Reshaping a helical minibinder against a viral DM2 domain protein

The target was a DM2 domain-containing protein from a viral metagenome, possibly one domain of a larger chain. Its site combined helices and loops, with exposed aromatic side chains bordered by lysines and arginines. The binder was a 73-residue, three-helix miniprotein. Every structure and change in binding described here came from prediction, and none was measured at the bench.

Target sequence: MSTKMEQANGENTENLVEQFSTILTTLTAFRTQITTLQNQVKVLEKNVKKQMKTYEKEAKKNKNKGNRKASGFAVGGPVSKELCNFMGKPTDSKLARTEVTQYLIQYIKDNNLQWAENRKIIKPDSKLKKLLKPAKNEDVTYFNLQKLMNKHFIKNTKSVSAQQQ

Starting binder: MSEEEIKELLFKEFKKEAKKFFKEPMGDDPEEDFEEMIENFKEWYEEYEEDEAESALEDLMIQMKMMLLFMLQ

The starting binder used mainly its second and third helices to cover the target's Phe73, Ile105, Tyr142 and Phe143, with salt bridges to target Lys120 and Lys155. Each mutant was built on, and compared with, the best design so far, which I call the reference.

The first mutant was p.Glu36Ala/p.Phe41His/p.Glu52Tyr. In helix 2, Glu36 grazed the target's Thr141, Phe143 and Asn144, and Phe41 lay against its Gln146; Glu52, in helix 3, rested on target Lys69. With these swaps, the complex was predicted to form far less readily. No reliable pose emerged. Losing an acid beside a lysine may have hurt, as may making Phe41 more polar, but the effects could not be separated.

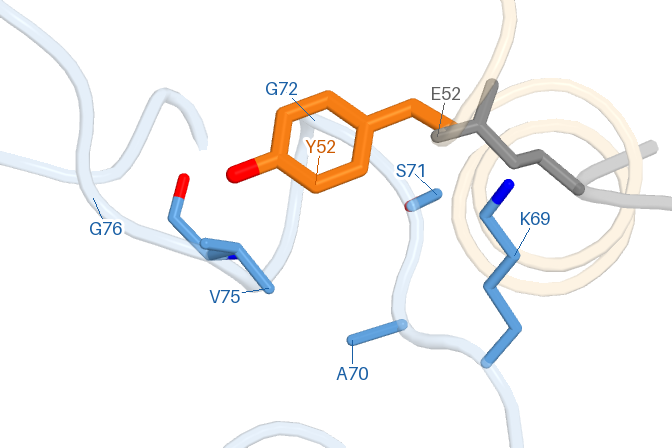
The p.Glu52Tyr swap, overlaid on the earlier pose near target Lys69, with the old side chain gray, the new one orange and target residues blue. Dashes in these pictures mark polar contacts in a single prediction; the discussion ignores those that don't recur across predictions.

Next came p.Asp33Leu/p.Glu47Thr/p.Asp59Glu. In helix 2, Asp33 paired with target Lys120 and touched Phe143, while Glu47 paired with target Lys155. Asp59, in helix 3, hydrogen-bonded to the target's Ser71 and lay on its Phe73. The computed verdict was strongly destabilizing for binding. The binder found no convincing placement, plausibly because the acidic partners of both lysines had gone at once.

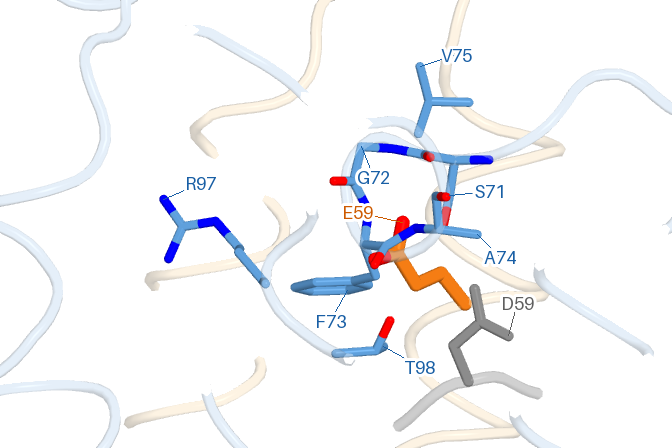
The p.Asp59Glu swap, overlaid on the earlier pose near target Ser71, Phe73 and Arg97.

The single swap p.Glu52Arg reversed the charge of the residue resting on target Lys69. Against the reference, it was predicted to make a much poorer binder. Again the pose was uncertain. Arginine was probably repelled by the target's Arg68 and Lys69, and a preference for an acid here would also fit the earlier tyrosine mutant.

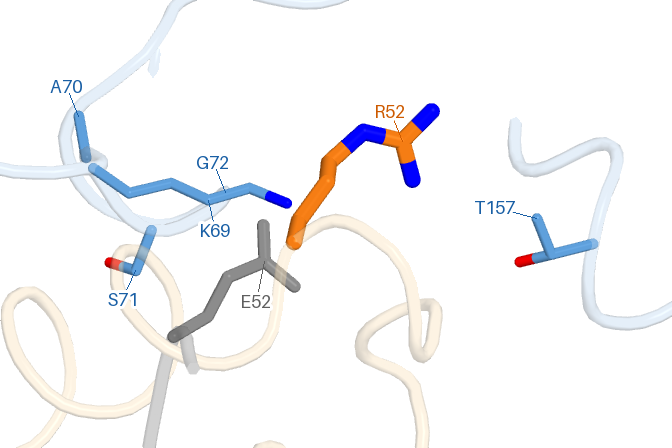
The p.Glu52Arg swap, overlaid on the earlier pose near target Lys69 and Ser71.

In p.Glu47Ala/p.Glu58Asn/p.Met66Trp, the swaps fell on the partner of target Lys155 and on two helix 3 residues: Glu58, which brushed target Arg68, and Met66, which lay against target Gln102. In silico, the mutant had sharply lower affinity. With no dependable pose to inspect, I suspected either the removal of acids from a basic surface or the bulk of tryptophan.

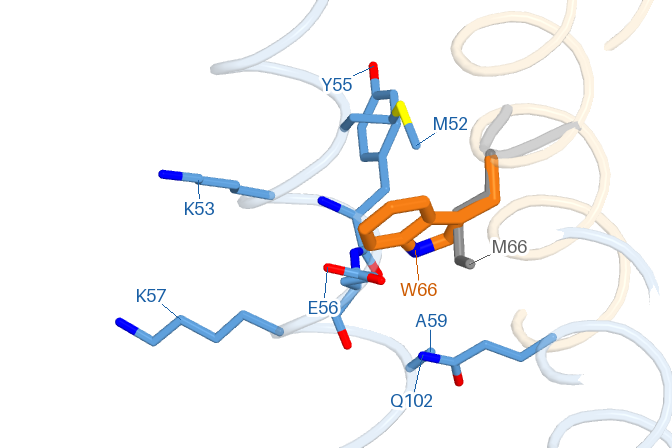
The p.Met66Trp swap, overlaid on the earlier pose among target Met52, Tyr55 and Gln102.

The mutant p.Glu47Asp/p.Leu57Ile/p.Gln63Ile shortened that same partner of Lys155 and altered helix 3, where Leu57 had no steady target contact and Gln63 touched target Thr101. The model indicated a stronger interface, and this became the reference. In a shifted pose, Asp47 formed salt bridges with both Arg97 and Lys155 of the target, while Ile63 nestled among its Phe73, Arg97, Thr98 and Thr101. Ile57 stayed clear. Binder Trp44 also reached target Phe153, and binder Tyr48 reached Arg97. Keeping the acid, unlike the threonine and alanine tried earlier, and adding nonpolar packing at position 63 both made sense, though neither was tested alone.

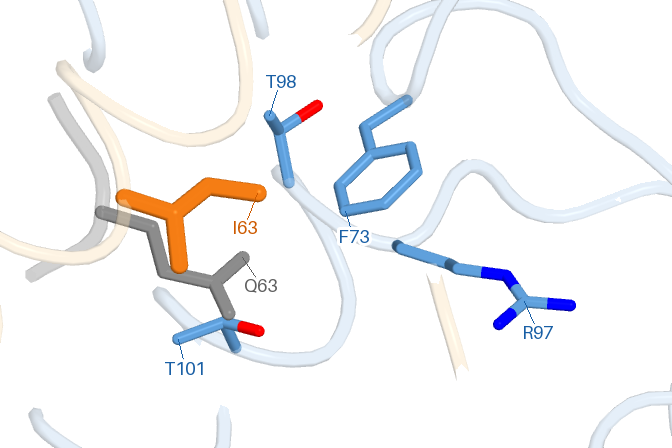
The p.Gln63Ile swap among target Phe73, Arg97, Thr98 and Thr101, with the old binder overlaid on the new pose.

Both swaps in p.Ile62Leu/p.Phe70Ala lay in helix 3, where Ile62 had no persistent target contact and Phe70 leaned on target Ile105. In this mutant the predicted interaction was strengthened, and both swaps were carried forward. The binder moved again: Leu62 met target Val48, Ala70 fitted against target Ile105 and Tyr142, and binder Lys65 gained target Leu44. Some packing by binder Trp44, Tyr48 and Met67 was lost. Removing the ring may have let the helix settle closer, although the leucine could equally have helped.

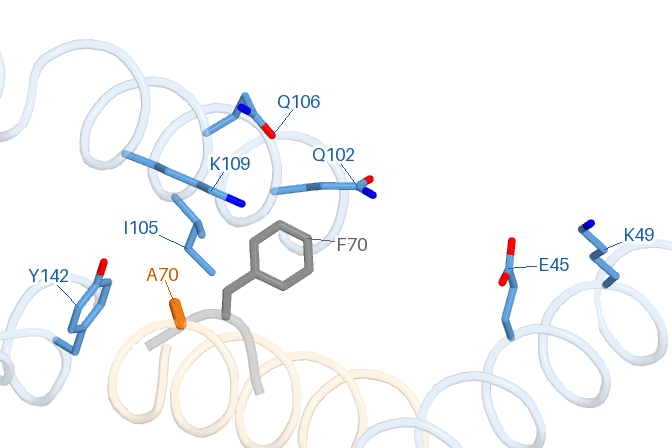
The p.Phe70Ala swap near target Ile105, Lys109 and Tyr142.

With p.Glu17Met, the change moved to a helix 1 residue that made no regular contact with the target. The complex was expected to form less readily. Met17 only skimmed target Leu27, and as the pose shifted, binder Met67 gained target Phe143 while binder Lys65 lost target Leu44. These exchanges did not clearly explain the decline.

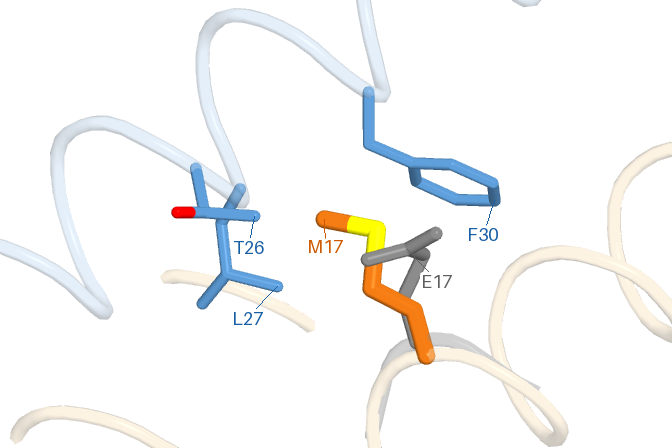
The p.Glu17Met swap near target Thr26, Leu27 and Phe30, with the old binder overlaid on the new pose.

The swap p.Ala70Lys replaced the methyl group tucked against target Ile105 and Tyr142. The prediction classed it as severely destabilizing for binding. No trustworthy pose remained. Since both phenylalanine and alanine had been accommodated, the likely trouble was a positive charge on a nonpolar patch, close to target Lys109.

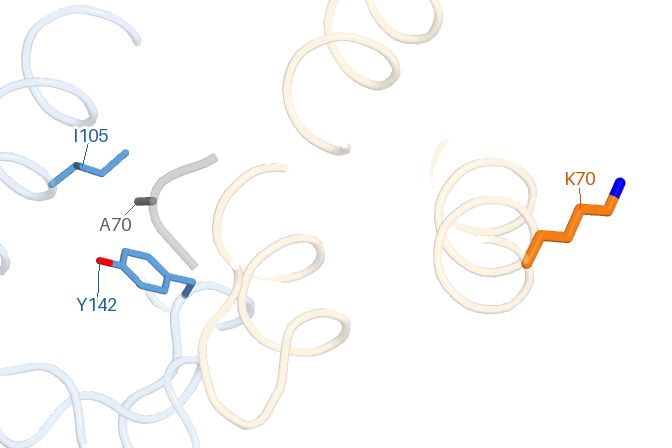
The p.Ala70Lys swap, overlaid on the earlier pose beside target Ile105 and Tyr142.

In p.Met61Leu, the original helix 3 methionine had no lasting contact with the target. Relative to the reference, the mutant was predicted to be a poorer binder. Leu61 did reach target Leu37 and Val41, and binder Gln73 gained a backbone hydrogen bond to target Arg119, but the pose moved and binder Lys65 again left target Leu44. The new contacts may have come at the expense of the overall fit.

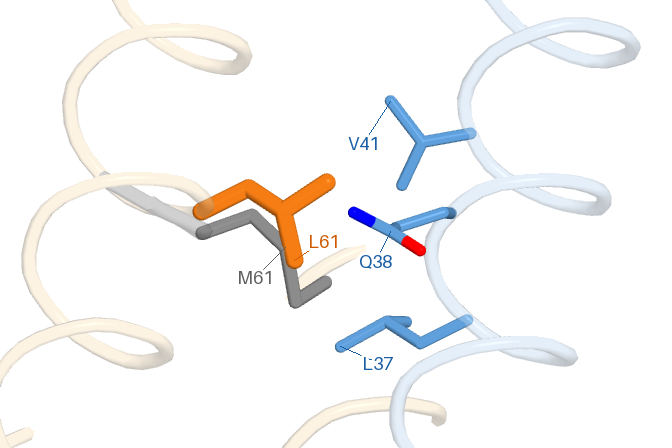
The p.Met61Leu swap near target Leu37 and Val41, with the old binder overlaid on the new pose.

The swap p.Asn40Leu concerned a helix 2 residue that hydrogen-bonded to the backbone of target Phe143. By computation, affinity fell steeply. The binder could not be placed with confidence. Leucine cannot make that side-chain bond, and it probably pushed a bulky, greasy group into a tight polar space.

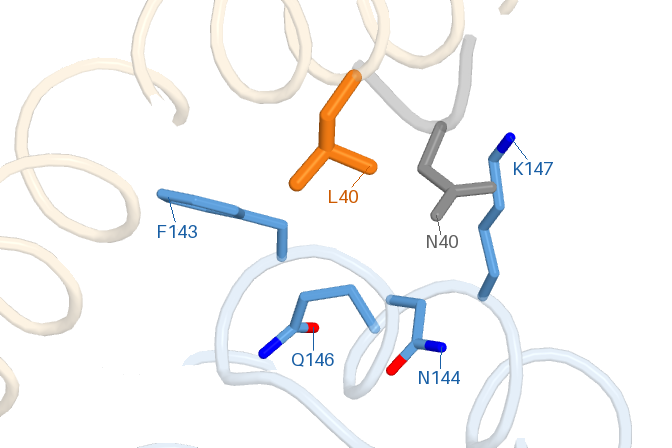
The p.Asn40Leu swap near target Phe143, Asn144, Gln146 and Lys147.

One turn along, p.Trp44Ser removed a ring that lay against target Arg97 and Gln146 and hydrogen-bonded to the latter's backbone. The model pointed to a stronger interface, making this the new reference. Ser44 hydrogen-bonded to target Asn150, and binder Tyr48 regained target Phe73. Despite its contacts, the tryptophan had perhaps been crowding a surface better suited to something small.

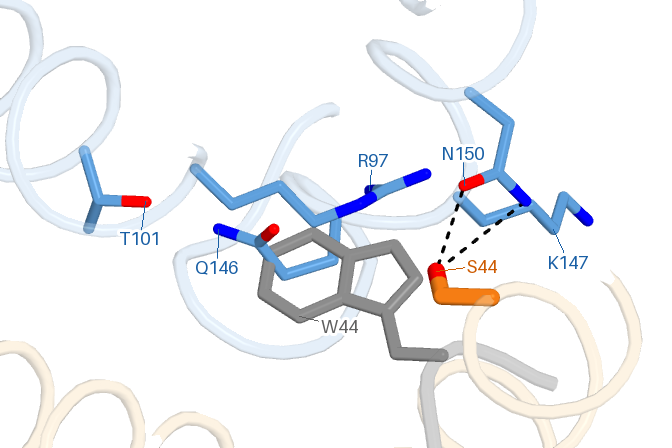
The p.Trp44Ser swap near target Arg97, Gln146 and Asn150.

Then came p.Lys16Arg/p.Asn40Gly/p.Ser55Lys. Lys16, in helix 1, had no steady target contact. Asn40 still bonded to the target's Phe143 backbone and touched its Asn144 and Lys147, while Ser55, in helix 3, grazed target Ser71 and Phe73. The modelled interaction was strengthened, and all three swaps were kept. Arg16 remained out of contact, the Gly40 backbone bonded to target Asn150, and binder Met37 gained a backbone-to-backbone bond with target Phe143. The gain came despite Ser44 losing its hydrogen bond and despite like charges meeting, binder Lys55 near target Arg68 and binder Glu36 near target Glu138. Glycine was not isolated, but closer approach of helix 2 would explain the result and suggests that leucine's problem had been bulk more than the lost bond.

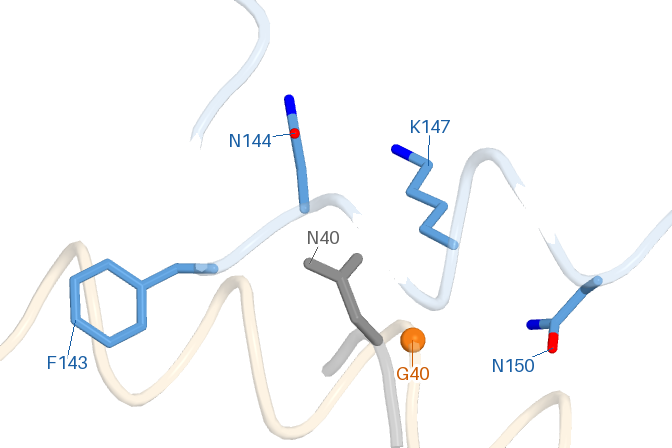
The p.Asn40Gly swap near target Phe143, Asn144, Lys147 and Asn150.

The swap p.Asp33Glu added one methylene to the acid that paired with target Lys120 and lay against Phe143. The complex was predicted to form much less readily. Glu33 kept the salt bridge and the ring contact, but the pose shifted, and binder Met26 gained target Phe143 while binder Leu68 lost it. The longer side chain may have disturbed packing around the ring, though the contacts hardly accounted for so large a drop.

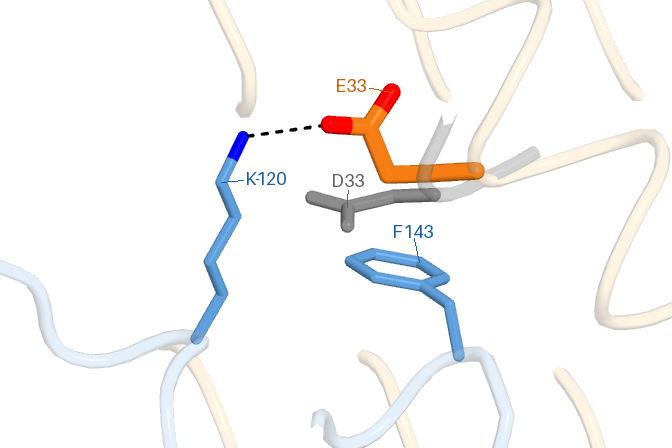
The p.Asp33Glu swap beside target Lys120 and Phe143, with the old binder overlaid on the new pose.

In p.Asp33Glu/p.Glu54Pro/p.Met71Ile, that swap was joined by two in helix 3. Glu54 had no regular target contact, whereas Met71 lay across the target's Lys120, Tyr142 and Phe143. The computed verdict was destabilizing for binding, though less so than with Glu33 alone. Glu33 and Ile71 kept their predecessors' partners, and Pro54 touched target Met52 in a shifted pose. Binder Leu68 again lost Phe143, which pointed to Glu33 as the shared cause.

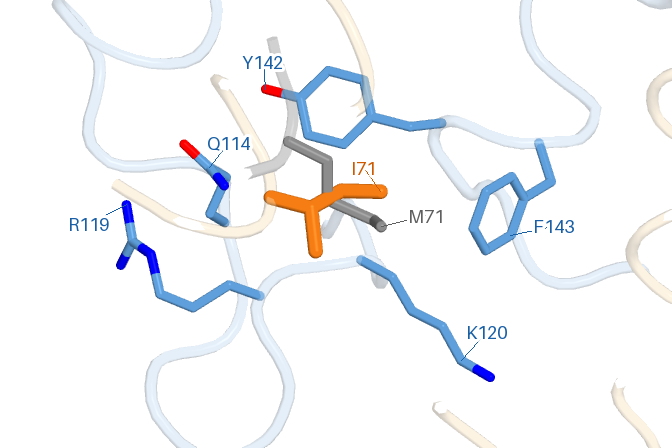
The p.Met71Ile swap near target Lys120, Tyr142 and Phe143.

The mutant p.Glu17Met/p.Ala56Val/p.Glu58Ala changed three residues, none then in steady contact with the target. It was predicted to bind far more poorly than the reference. Of the new side chains, only Val56 even brushed the target, at Ser71. The binder shifted, bringing its Phe41, Ser44 and Ile63 onto target Phe73 but breaking its Glu39 salt bridge to target Lys147 and its Glu43 hydrogen bond to target Asn150. Those polar links, or the negative charge removed, may have mattered more than the added packing.

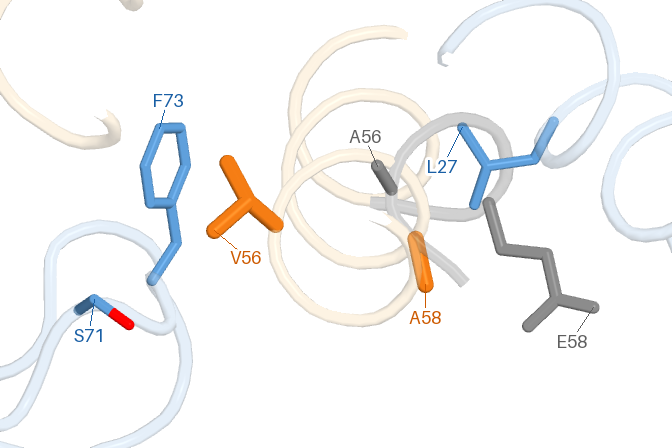
The p.Glu58Ala and p.Ala56Val swaps, with target Leu27, Ser71 and Phe73 drawn and the old binder overlaid on the new pose.

In p.Phe21Tyr/p.Glu50Val/p.Met71Ile, Phe21 of helix 1 had rested on target Leu44, Glu50 of helix 3 had no steady partner, and Met71 covered target Lys120, Tyr142 and Phe143. In silico, affinity was about unchanged, so the reference stood. The pose moved, with Tyr21 losing its contact, Val50 skimming target Met52 and Ile71 adding target Arg119 to the existing partners. Isoleucine seemed tolerable there, although gains and losses may have cancelled.

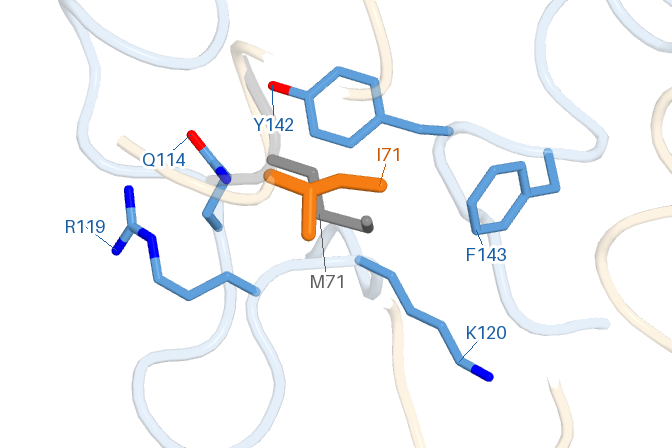
The p.Met71Ile swap near target Arg119, Lys120, Tyr142 and Phe143, with the old binder overlaid on the new pose.

The best design was therefore p.Lys16Arg/p.Asn40Gly/p.Trp44Ser/p.Glu47Asp/p.Ser55Lys/p.Leu57Ile/p.Ile62Leu/p.Gln63Ile/p.Phe70Ala. It was predicted to bind far better than the starting binder, with a confidently modelled interface.

Final binder: MSEEEIKELLFKEFKREAKKFFKEPMGDDPEEDFEEMIEGFKESYEDYEEDEAEKAIEDLMLIMKMMLLAMLQ

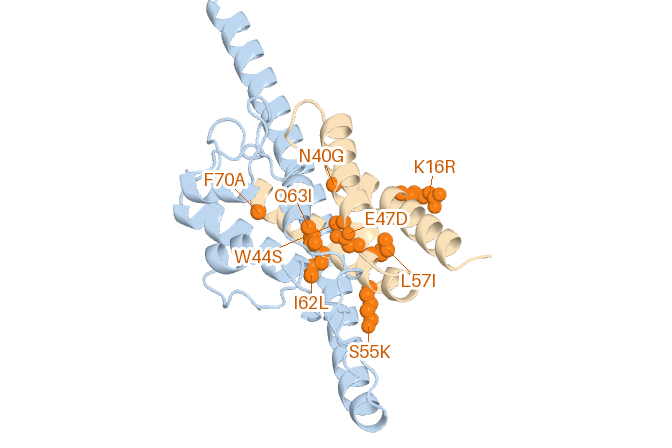
The final complex, with the target pale blue, the binder pale orange and side chains that differ from the start shown as orange spheres.

For this target, the predictions favored nonpolar cover for Tyr142 and Phe143, supplied by binder Phe22, Met37, Met67, Leu68 and Met71. They also favored hydrophobic residues at binder positions 62, 63 and 66 over target Thr98 and Thr101. Acids suited the basic rim, with binder Asp33 facing Lys120, Glu39 facing Lys147 and Asp47 facing Arg97, and at position 33 the shorter acid was preferred. Small residues suited the close approaches: Ser44, the clearest case, along with Gly40 and Ala70, which arrived with other swaps. The predictions disfavored leucine at binder position 40, lysine at 70 and, in the starting pose, arginine at 52. Nor did they reward added hydrophobic contacts at the margins, at positions 17 and 61, where the whole binder shifted in response.